Target, a protein containing RNA polymerase sigma-70 region 2, from Eubacteriales: MKPPLKMLIEKYRNNLYTAAFNVCKNAQDAEDVVQDTFLQYWSQKKEFETEQHIRAWLLRVAINKAKNKNNTFFQAKRVPAGGLYGNPGLPVGGVVRIV

Starting nanobody, numbered sequentially along the chain: QVQLQESGGGLVQAGGSLRLSCAASGTTDGIDATGWYRQAPGKEREFVAAITDTGFRMYADSVKGRFTISRDNAKNTVYLQMNSLKPEDTAVYYCAVTLYDEETGRFYEYWGQGTQVTVSS

The predicted pose of the binder on its target:
């Protein structure tokens, strides 16, 4: 299943924020995590069997991103960006492209 | 059957600002999100920013704090305010909309023709 992005945001935004804030303890970082979580969802091509699977995936990704915000080990050492954001490529499908 | 028209591109000095516009016409019911993408010569097209029908905003890391996406529902127009422009922002900028068709349960994408942004040092 693949529900409209606006529905998922309306339903889960606050749950993701609370989960992220409980981990990173910073309001701005938690907001960034929520945004980046939905961006990652929107950028990937996977279809889920149920909305409950989507919710679980969103929460897991948000918690992991919030943990990465807490990685204060020398600030200069970071996981490669490709591993955190997924592929930012464009979706392809039943799309009309205008040249 | 959505037509998109970008405007507002041009040549600007580094540190300057531009505002891109994406005007949508035709059957705009069911728009889920409107986004901006860019493609520099020799590079793949990359995501810049998007706004949902309900106003939720998403940005690529490279533009956070410098670019702001917004929507004027009365004009069916989405804007990208680009501040503190850098030569690395030089690209053709494309507007795209994602529609959800409740009848088929499918998403459709429509793309504009692009507008050139050139940032000189």
């Amino acid at each position: 299943m693949k529900p409209p992005l606006k529905m998922l945001i309306e339903k889960y935004r606050n749950n993701l924020y609370t989960a992220a804030f409980n981990v990173c303890k910073n309001a701005q970082d938690a907001e960034d995590v929520v945004q980046d979580t939905f961006l990652q969802y929107w950028s990937q091509k996977k279809e889920f069997e149920t909305e409950q699977h989507i919710r679980a995936w969103l929460l897991r990704v948000a918690i992991n991103k919030a943990k990465n915000k807490n990685n204060t080990f020398f600030q200069a050492k970071r996981v490669p960006a490709g591993g955190l954001y997924g592929n930012p490529g464009l979706p392809v499908g039943g799309v009309v492209r205008i040249v | 059957q959505v037509q998109l028209q970008e405007s507002g591109g041009g040549l600007v000095q580094a540190g300057g600002s531009l505002r891109l516009s994406c005007a949508a016409s035709g059957t705009t019911d069911g728009i889920d999100a409107t986004g901006w993408y860019r493609q520099a010569p020799g590079k793949e097209r990359e995501f810049v920013a998007a706004i949902t029908d309900t106003g939720f905003r998403m940005y690529a890391d490279s533009v956070k704090g410098r670019f702001t996406i917004s929507r004027d529902n009365a004009k069916n127009t989405v804007y990208l305010q680009m501040n503190s422009l850098k030569p690395e922002d030089t690209a053709v900028y494309y507007c795209a909309v994602t529609l959800y068709d409740e009848e088929t349960g499918r998403f459709y994408e429509y793309w504009g023709q692009g507008t050139q942004v050139t940032v000189s040092s």

The site combines helical target residues, including L5, K6, I9, Q35, F38, L39 and W42, with loops around K2 to P4 and P88 to I98. The binder lays F56 and M58 of CDR2 against the helices, while D32 of CDR1 hydrogen-bonds to the backbone of target L5 and K6. CDR3 meets target K2 to P4.

The structures and binding effects described here may be plausible, but all are computed and none is measured. Each candidate carries one binder mutation and is compared with the working design, which begins as the starting nanobody and changes only when a candidate improves on it.

The first candidate, E109D in CDR3, is computed to be strongly unfavorable. Binder E109 only grazes target P91, V95 and V96, yet with the shorter aspartate the complex cannot be modelled reliably. Such light contacts do not explain the drop.

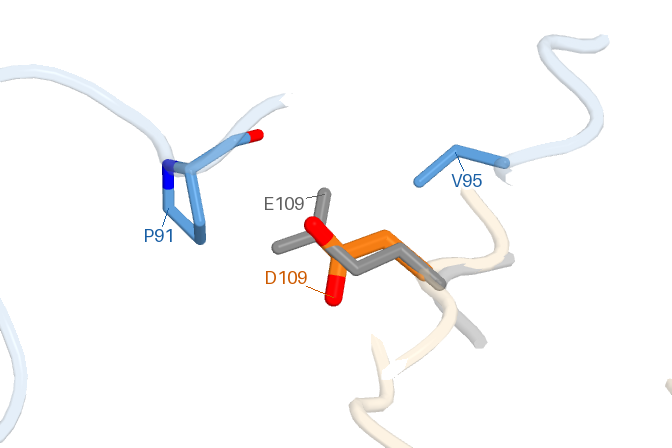
E109D overlaid on the earlier pose near target P91 and V95, with the old side chain gray, the new one orange and target residues blue. Only one of the repeated predictions is pictured each time, with dashes for its possible hydrogen bonds; the discussion ignores those that don't recur across predictions.

Y100H, also in CDR3, is expected to hurt badly. The tyrosine rests against target P4, whereas the histidine variant has no dependable pose. Aromatic rings stack well on proline, and a smaller, more polar ring may do so less well.

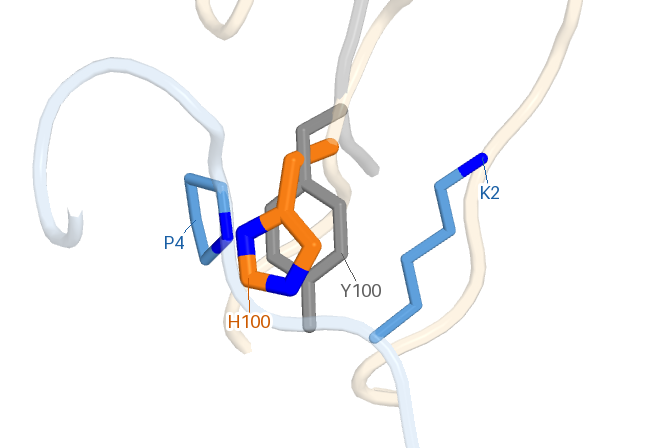
Y100H beside target K2 and P4.

For Y110R, the predicted effect is strongly negative. This CDR3 tyrosine just brushes target V96, and arginine leaves the binder's placement uncertain. A charge may suit these nonpolar surroundings poorly, though the faint contact offers little evidence.

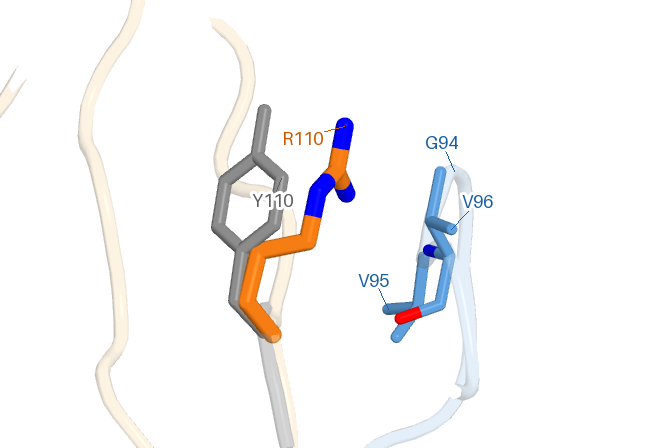
Y110R overlaid on the earlier pose, near target G94, V95 and V96.

T54S in CDR2 is computed to be neutral, so threonine stays. It lies against target K6, while serine only skims target E10. The methyl group that distinguishes them seems to contribute little.

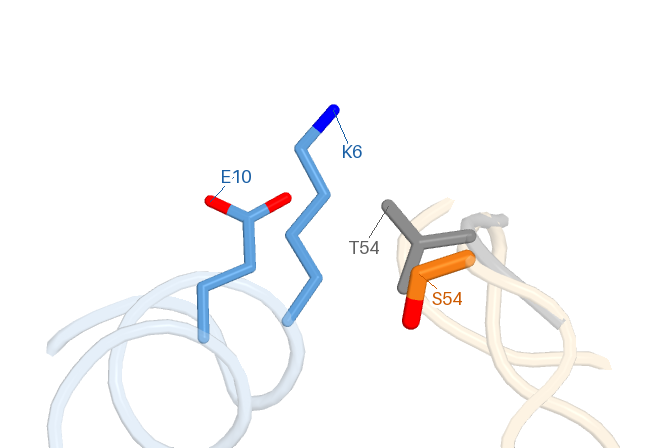
T54S with target K6 and E10.

F56W is expected to hurt severely. In CDR2, the phenylalanine nestles among target I9, R13, V34, Q35 and F38, and no reliable pose emerges with tryptophan. The larger double ring probably overfills this space.

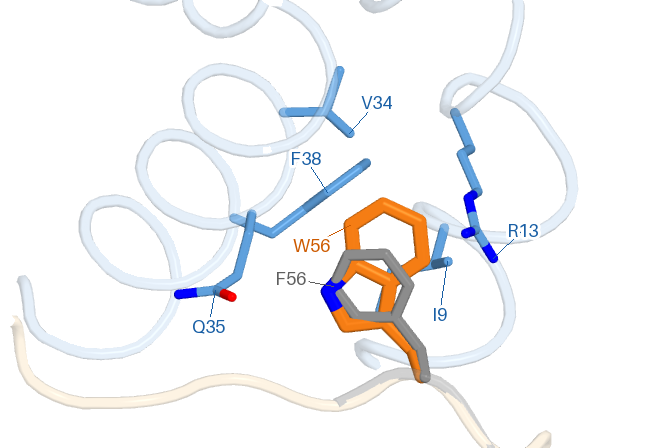
F56W overlaid on the earlier pose, among target I9, R13, V34, Q35 and F38.

The predicted effect of F107H is positive. The CDR3 phenylalanine lies across target K2, P3 and P4, whereas histidine hydrogen-bonds to the backbone of K2. A polar ring can satisfy an exposed backbone group as phenylalanine cannot, which may account for the gain. H107 enters the working design.

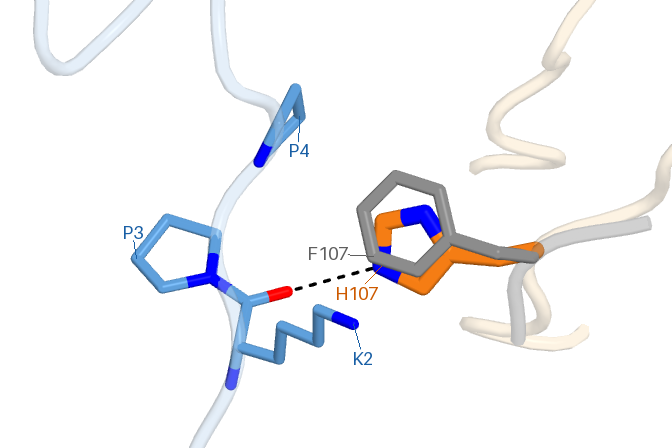
F107H next to target K2, P3 and P4.

R57P in CDR2 is computed to be favorable. Both residues hydrogen-bond to target Q35 through their backbone, and neighboring binder M58 loses contact with target W42. The contacts therefore do not explain the gain, but proline may stiffen the backbone in a useful shape. The working design now carries F107H+R57P.

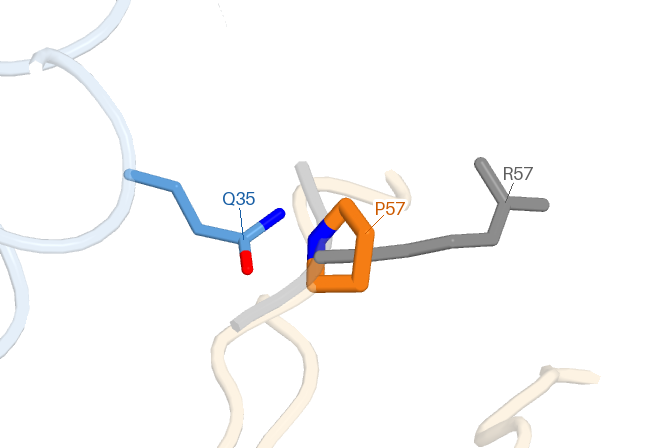
R57P with target Q35.

On this background, E109D has a negligible predicted effect and is not kept. Neither acid holds a lasting target contact, and binder H107 loses its hydrogen bond to target K2. The same mutation was costly in the starting nanobody, so its effect appears to depend on the surrounding sequence.

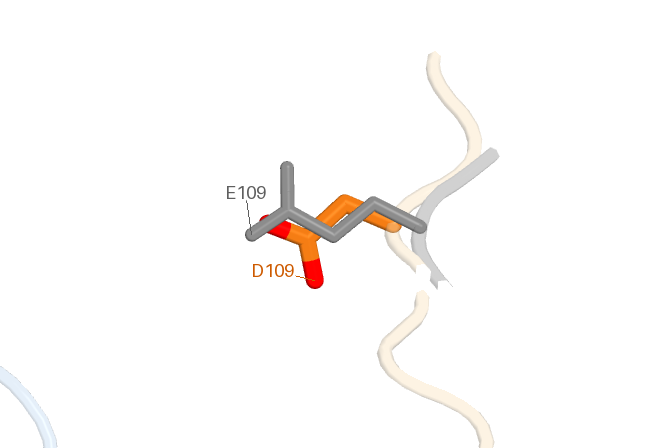
E109D, with no target residue close enough to draw.

D53I in CDR2 is expected neither to help nor to hurt, and aspartate remains. The salt bridge to target K6 gives way to nonpolar contact with the same lysine, and the pose shifts. Lysine offers a hydrocarbon stem as well as a charged tip, so one interaction may substitute for the other.

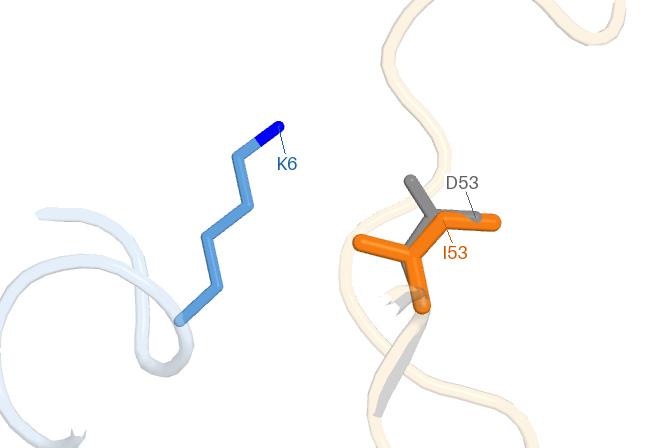
D53I at target K6, with the old binder overlaid on the new pose.

P57T is computed to be unfavorable. The backbone hydrogen bond to target Q35 persists, and binder T98 even gains contact with target W42. Since arginine and threonine both make that bond yet trail proline, backbone restraint is the likelier source of its advantage.

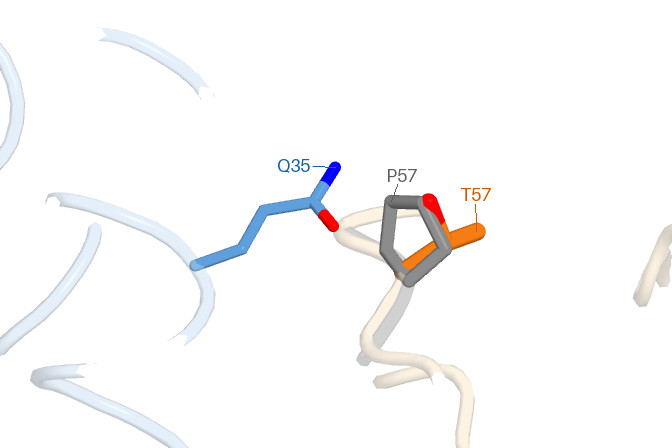
P57T beside target Q35.

With F56H, the predicted effect is sharply negative. The phenylalanine's fit among target I9, R13, V34, Q35 and F38 is replaced by an uncertain pose. Histidine is small enough, so its polarity probably disagrees with this largely hydrophobic patch.

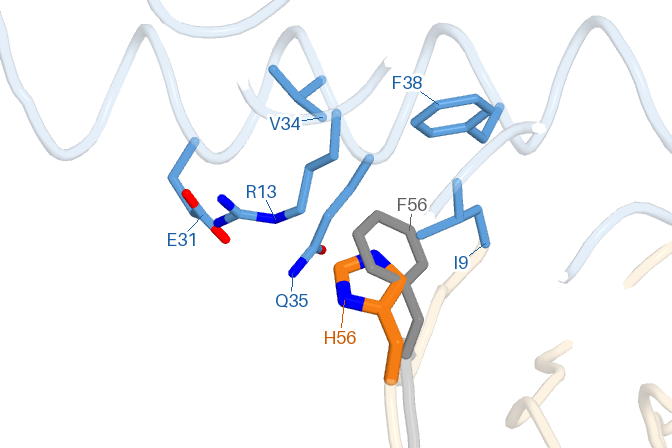
F56H among target I9, R13, E31, V34, Q35 and F38.

H107R is expected to hurt. Arginine still touches target K2, but it gives up histidine's hydrogen bond to that residue's backbone and brings a positive charge close to the lysine. Repulsion plausibly explains why the mostly uncharged histidine does better.

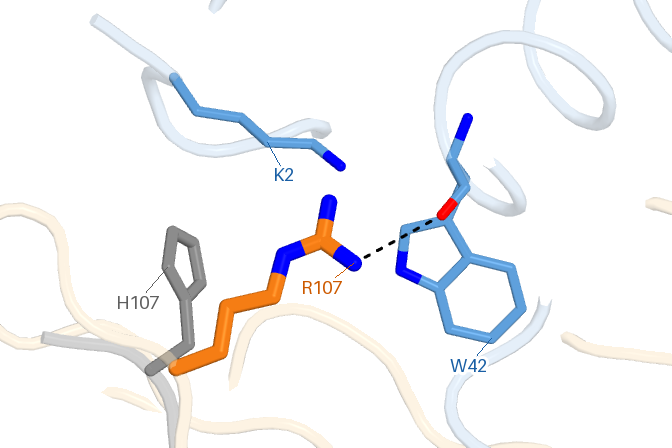
H107R with target K2 and W42, the old binder overlaid on the new pose.

T52Y in CDR2 is computed to be highly unfavorable. The compact threonine sits against target L5, and with tyrosine the binder cannot be placed with confidence. There is probably no room for a large ring here.

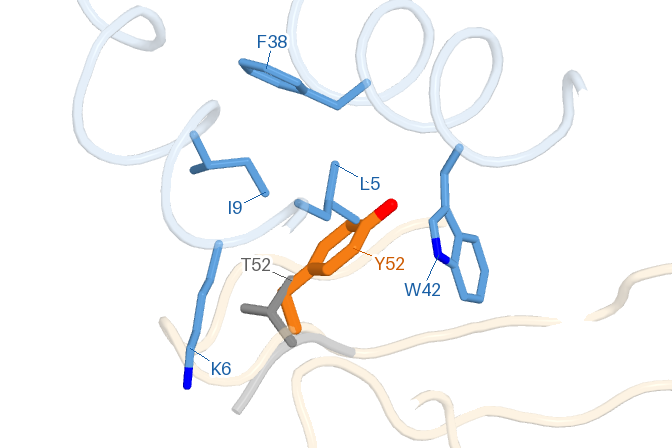
T52Y overlaid on the earlier pose, near target L5, K6, I9, F38 and W42.

T98D in CDR3 is expected to help. Threonine hardly reaches target W42, while aspartate lies against it and forms a hydrogen bond, presumably accepting from the indole NH. The pose shifts, binder T54 gains contact with target K6, and binder P57 loses its bond to target Q35. The new pairing with W42 is a likely contributor, and the working design becomes F107H+R57P+T98D.

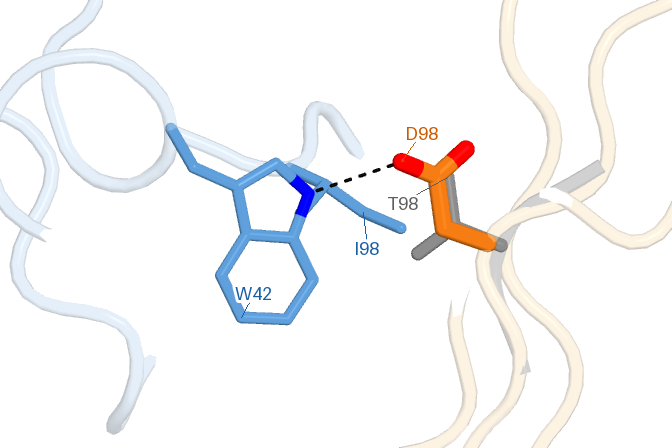
T98D near target W42 and I98, with the old binder overlaid on the new pose.

For M58L in CDR2, the predicted effect is negative. Methionine contacts target L5, F38 and L39, and leucine keeps the last two but trades L5 for W42. As the pose shifts, binder T52 picks up target K6, but binder F56 loses target V34 and binder D98 loses its hydrogen bond to W42. A branched chain may fit less well than flexible methionine.

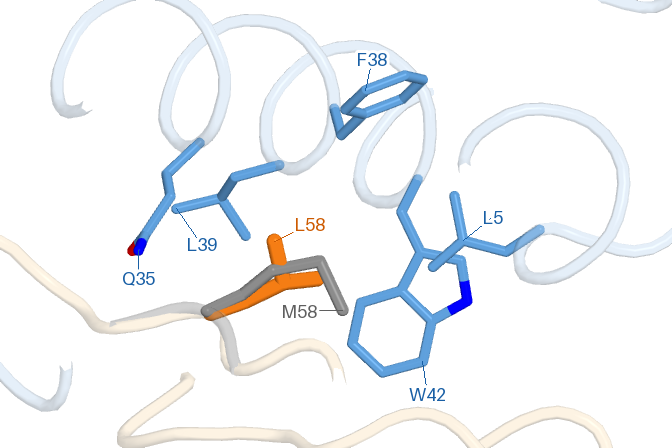
M58L among target L5, Q35, F38, L39 and W42, with the old binder overlaid on the new pose.

M58V is computed to be strongly unfavorable. Valine touches target Q35 and L39 but reaches neither L5 nor F38, and binder F56 again loses target V34. The decline from methionine through leucine to valine suggests that this position needs length as well as hydrophobicity.

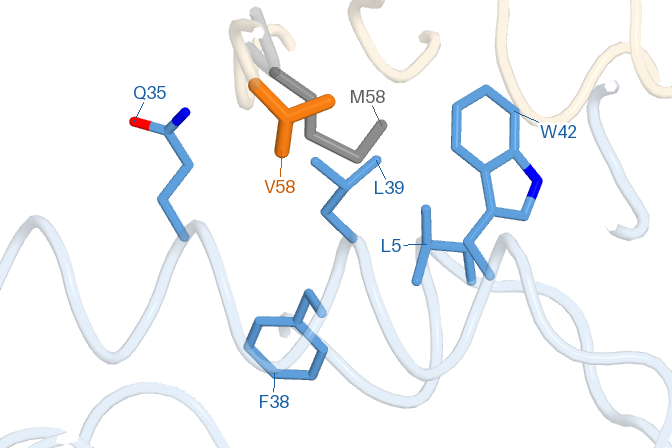
M58V with target L5, Q35, F38, L39 and W42.

F56L is computed to be about neutral, so phenylalanine stays. Leucine retains target I9, Q35 and F38 but gives up R13 and V34. In the shifted pose, binder T52 and T54 meet target I9 and binder P57 meets target Q35, while binder M58 leaves target L5. Taken with tryptophan and histidine, this suggests that moderate size and nonpolar character matter more than aromaticity.

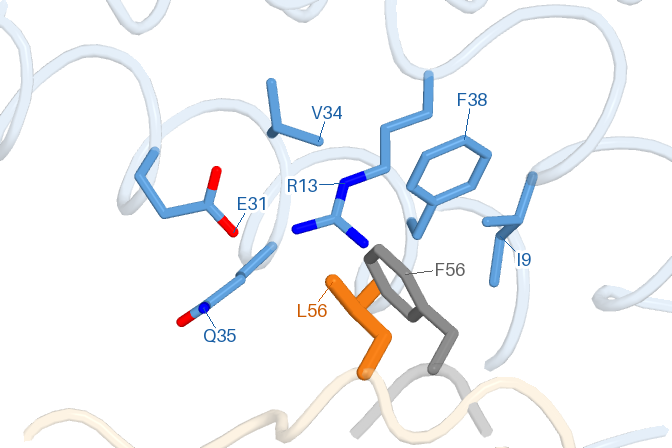
F56L among target I9, R13, E31, V34, Q35 and F38.

Y108D in CDR3 has little predicted effect and is set aside. The tyrosine only grazes target I98, and aspartate makes no persistent contact. The pose shifts and binder F56 loses target V34, apparently at little cost.

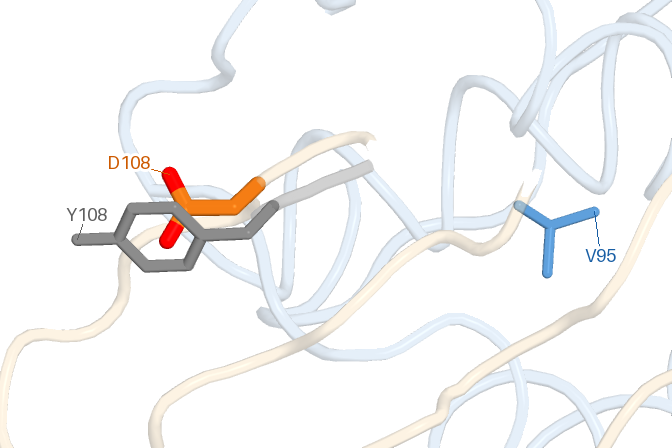
Y108D near target V95.

Y108W is expected to make no real difference, leaving the working design unchanged. Tryptophan gives up the faint contact with target I98 and finds no steady partner. With a small acid and a large ring both tolerated, this position seems peripheral.

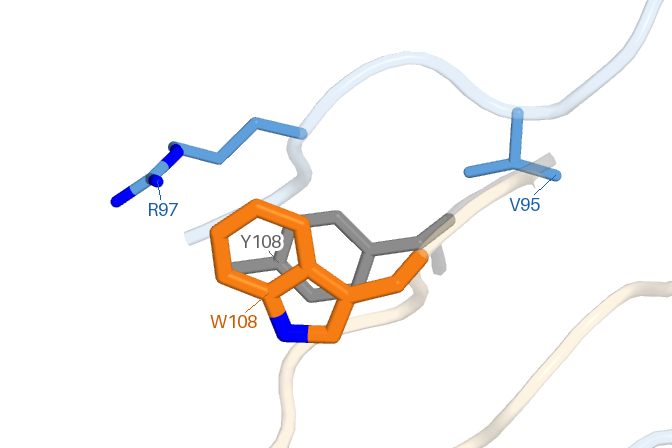
Y108W near target V95 and R97.

The best design overall carries R57P+T98D+F107H. It has a confidently modelled interface and is predicted to bind far better than the starting nanobody.

Final sequence: QVQLQESGGGLVQAGGSLRLSCAASGTTDGIDATGWYRQAPGKEREFVAAITDTGFPMYADSVKGRFTISRDNAKNTVYLQMNSLKPEDTAVYYCAVDLYDEETGRHYEYWGQGTQVTVSS

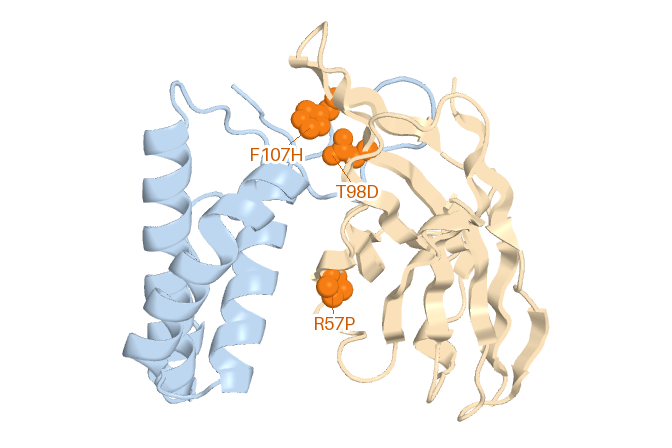
The final complex, with the target pale blue, the binder pale orange and the side chains that differ from the start as orange spheres.

Against this target, the predictions favor a closely fitted hydrophobic center. Binder position 56 needs a medium-sized nonpolar side chain, phenylalanine or leucine, against target I9 and F38. Position 58 does best with methionine spanning target L5, F38 and L39, and proline is preferred between them at 57. Compact T52 against target L5 and aromatic Y100 against target P4 are worth keeping, as is Y110, though its role is unclear. Binder D32, F47 and K64 also hold contacts in both the starting and final models, but are untested.

Around that center, the predictions favor specific polar partners: aspartate at binder 98 for target W42, and histidine at 107 for the backbone of target K2. Positions 53, 54 and 108 tolerate the substitutions tried, while tolerance at 109 depends on the background. They disfavor large rings at 52 and 56, histidine at 56 or 100, shorter branched chains at 58, and arginine at 110 or beside target K2 at 107.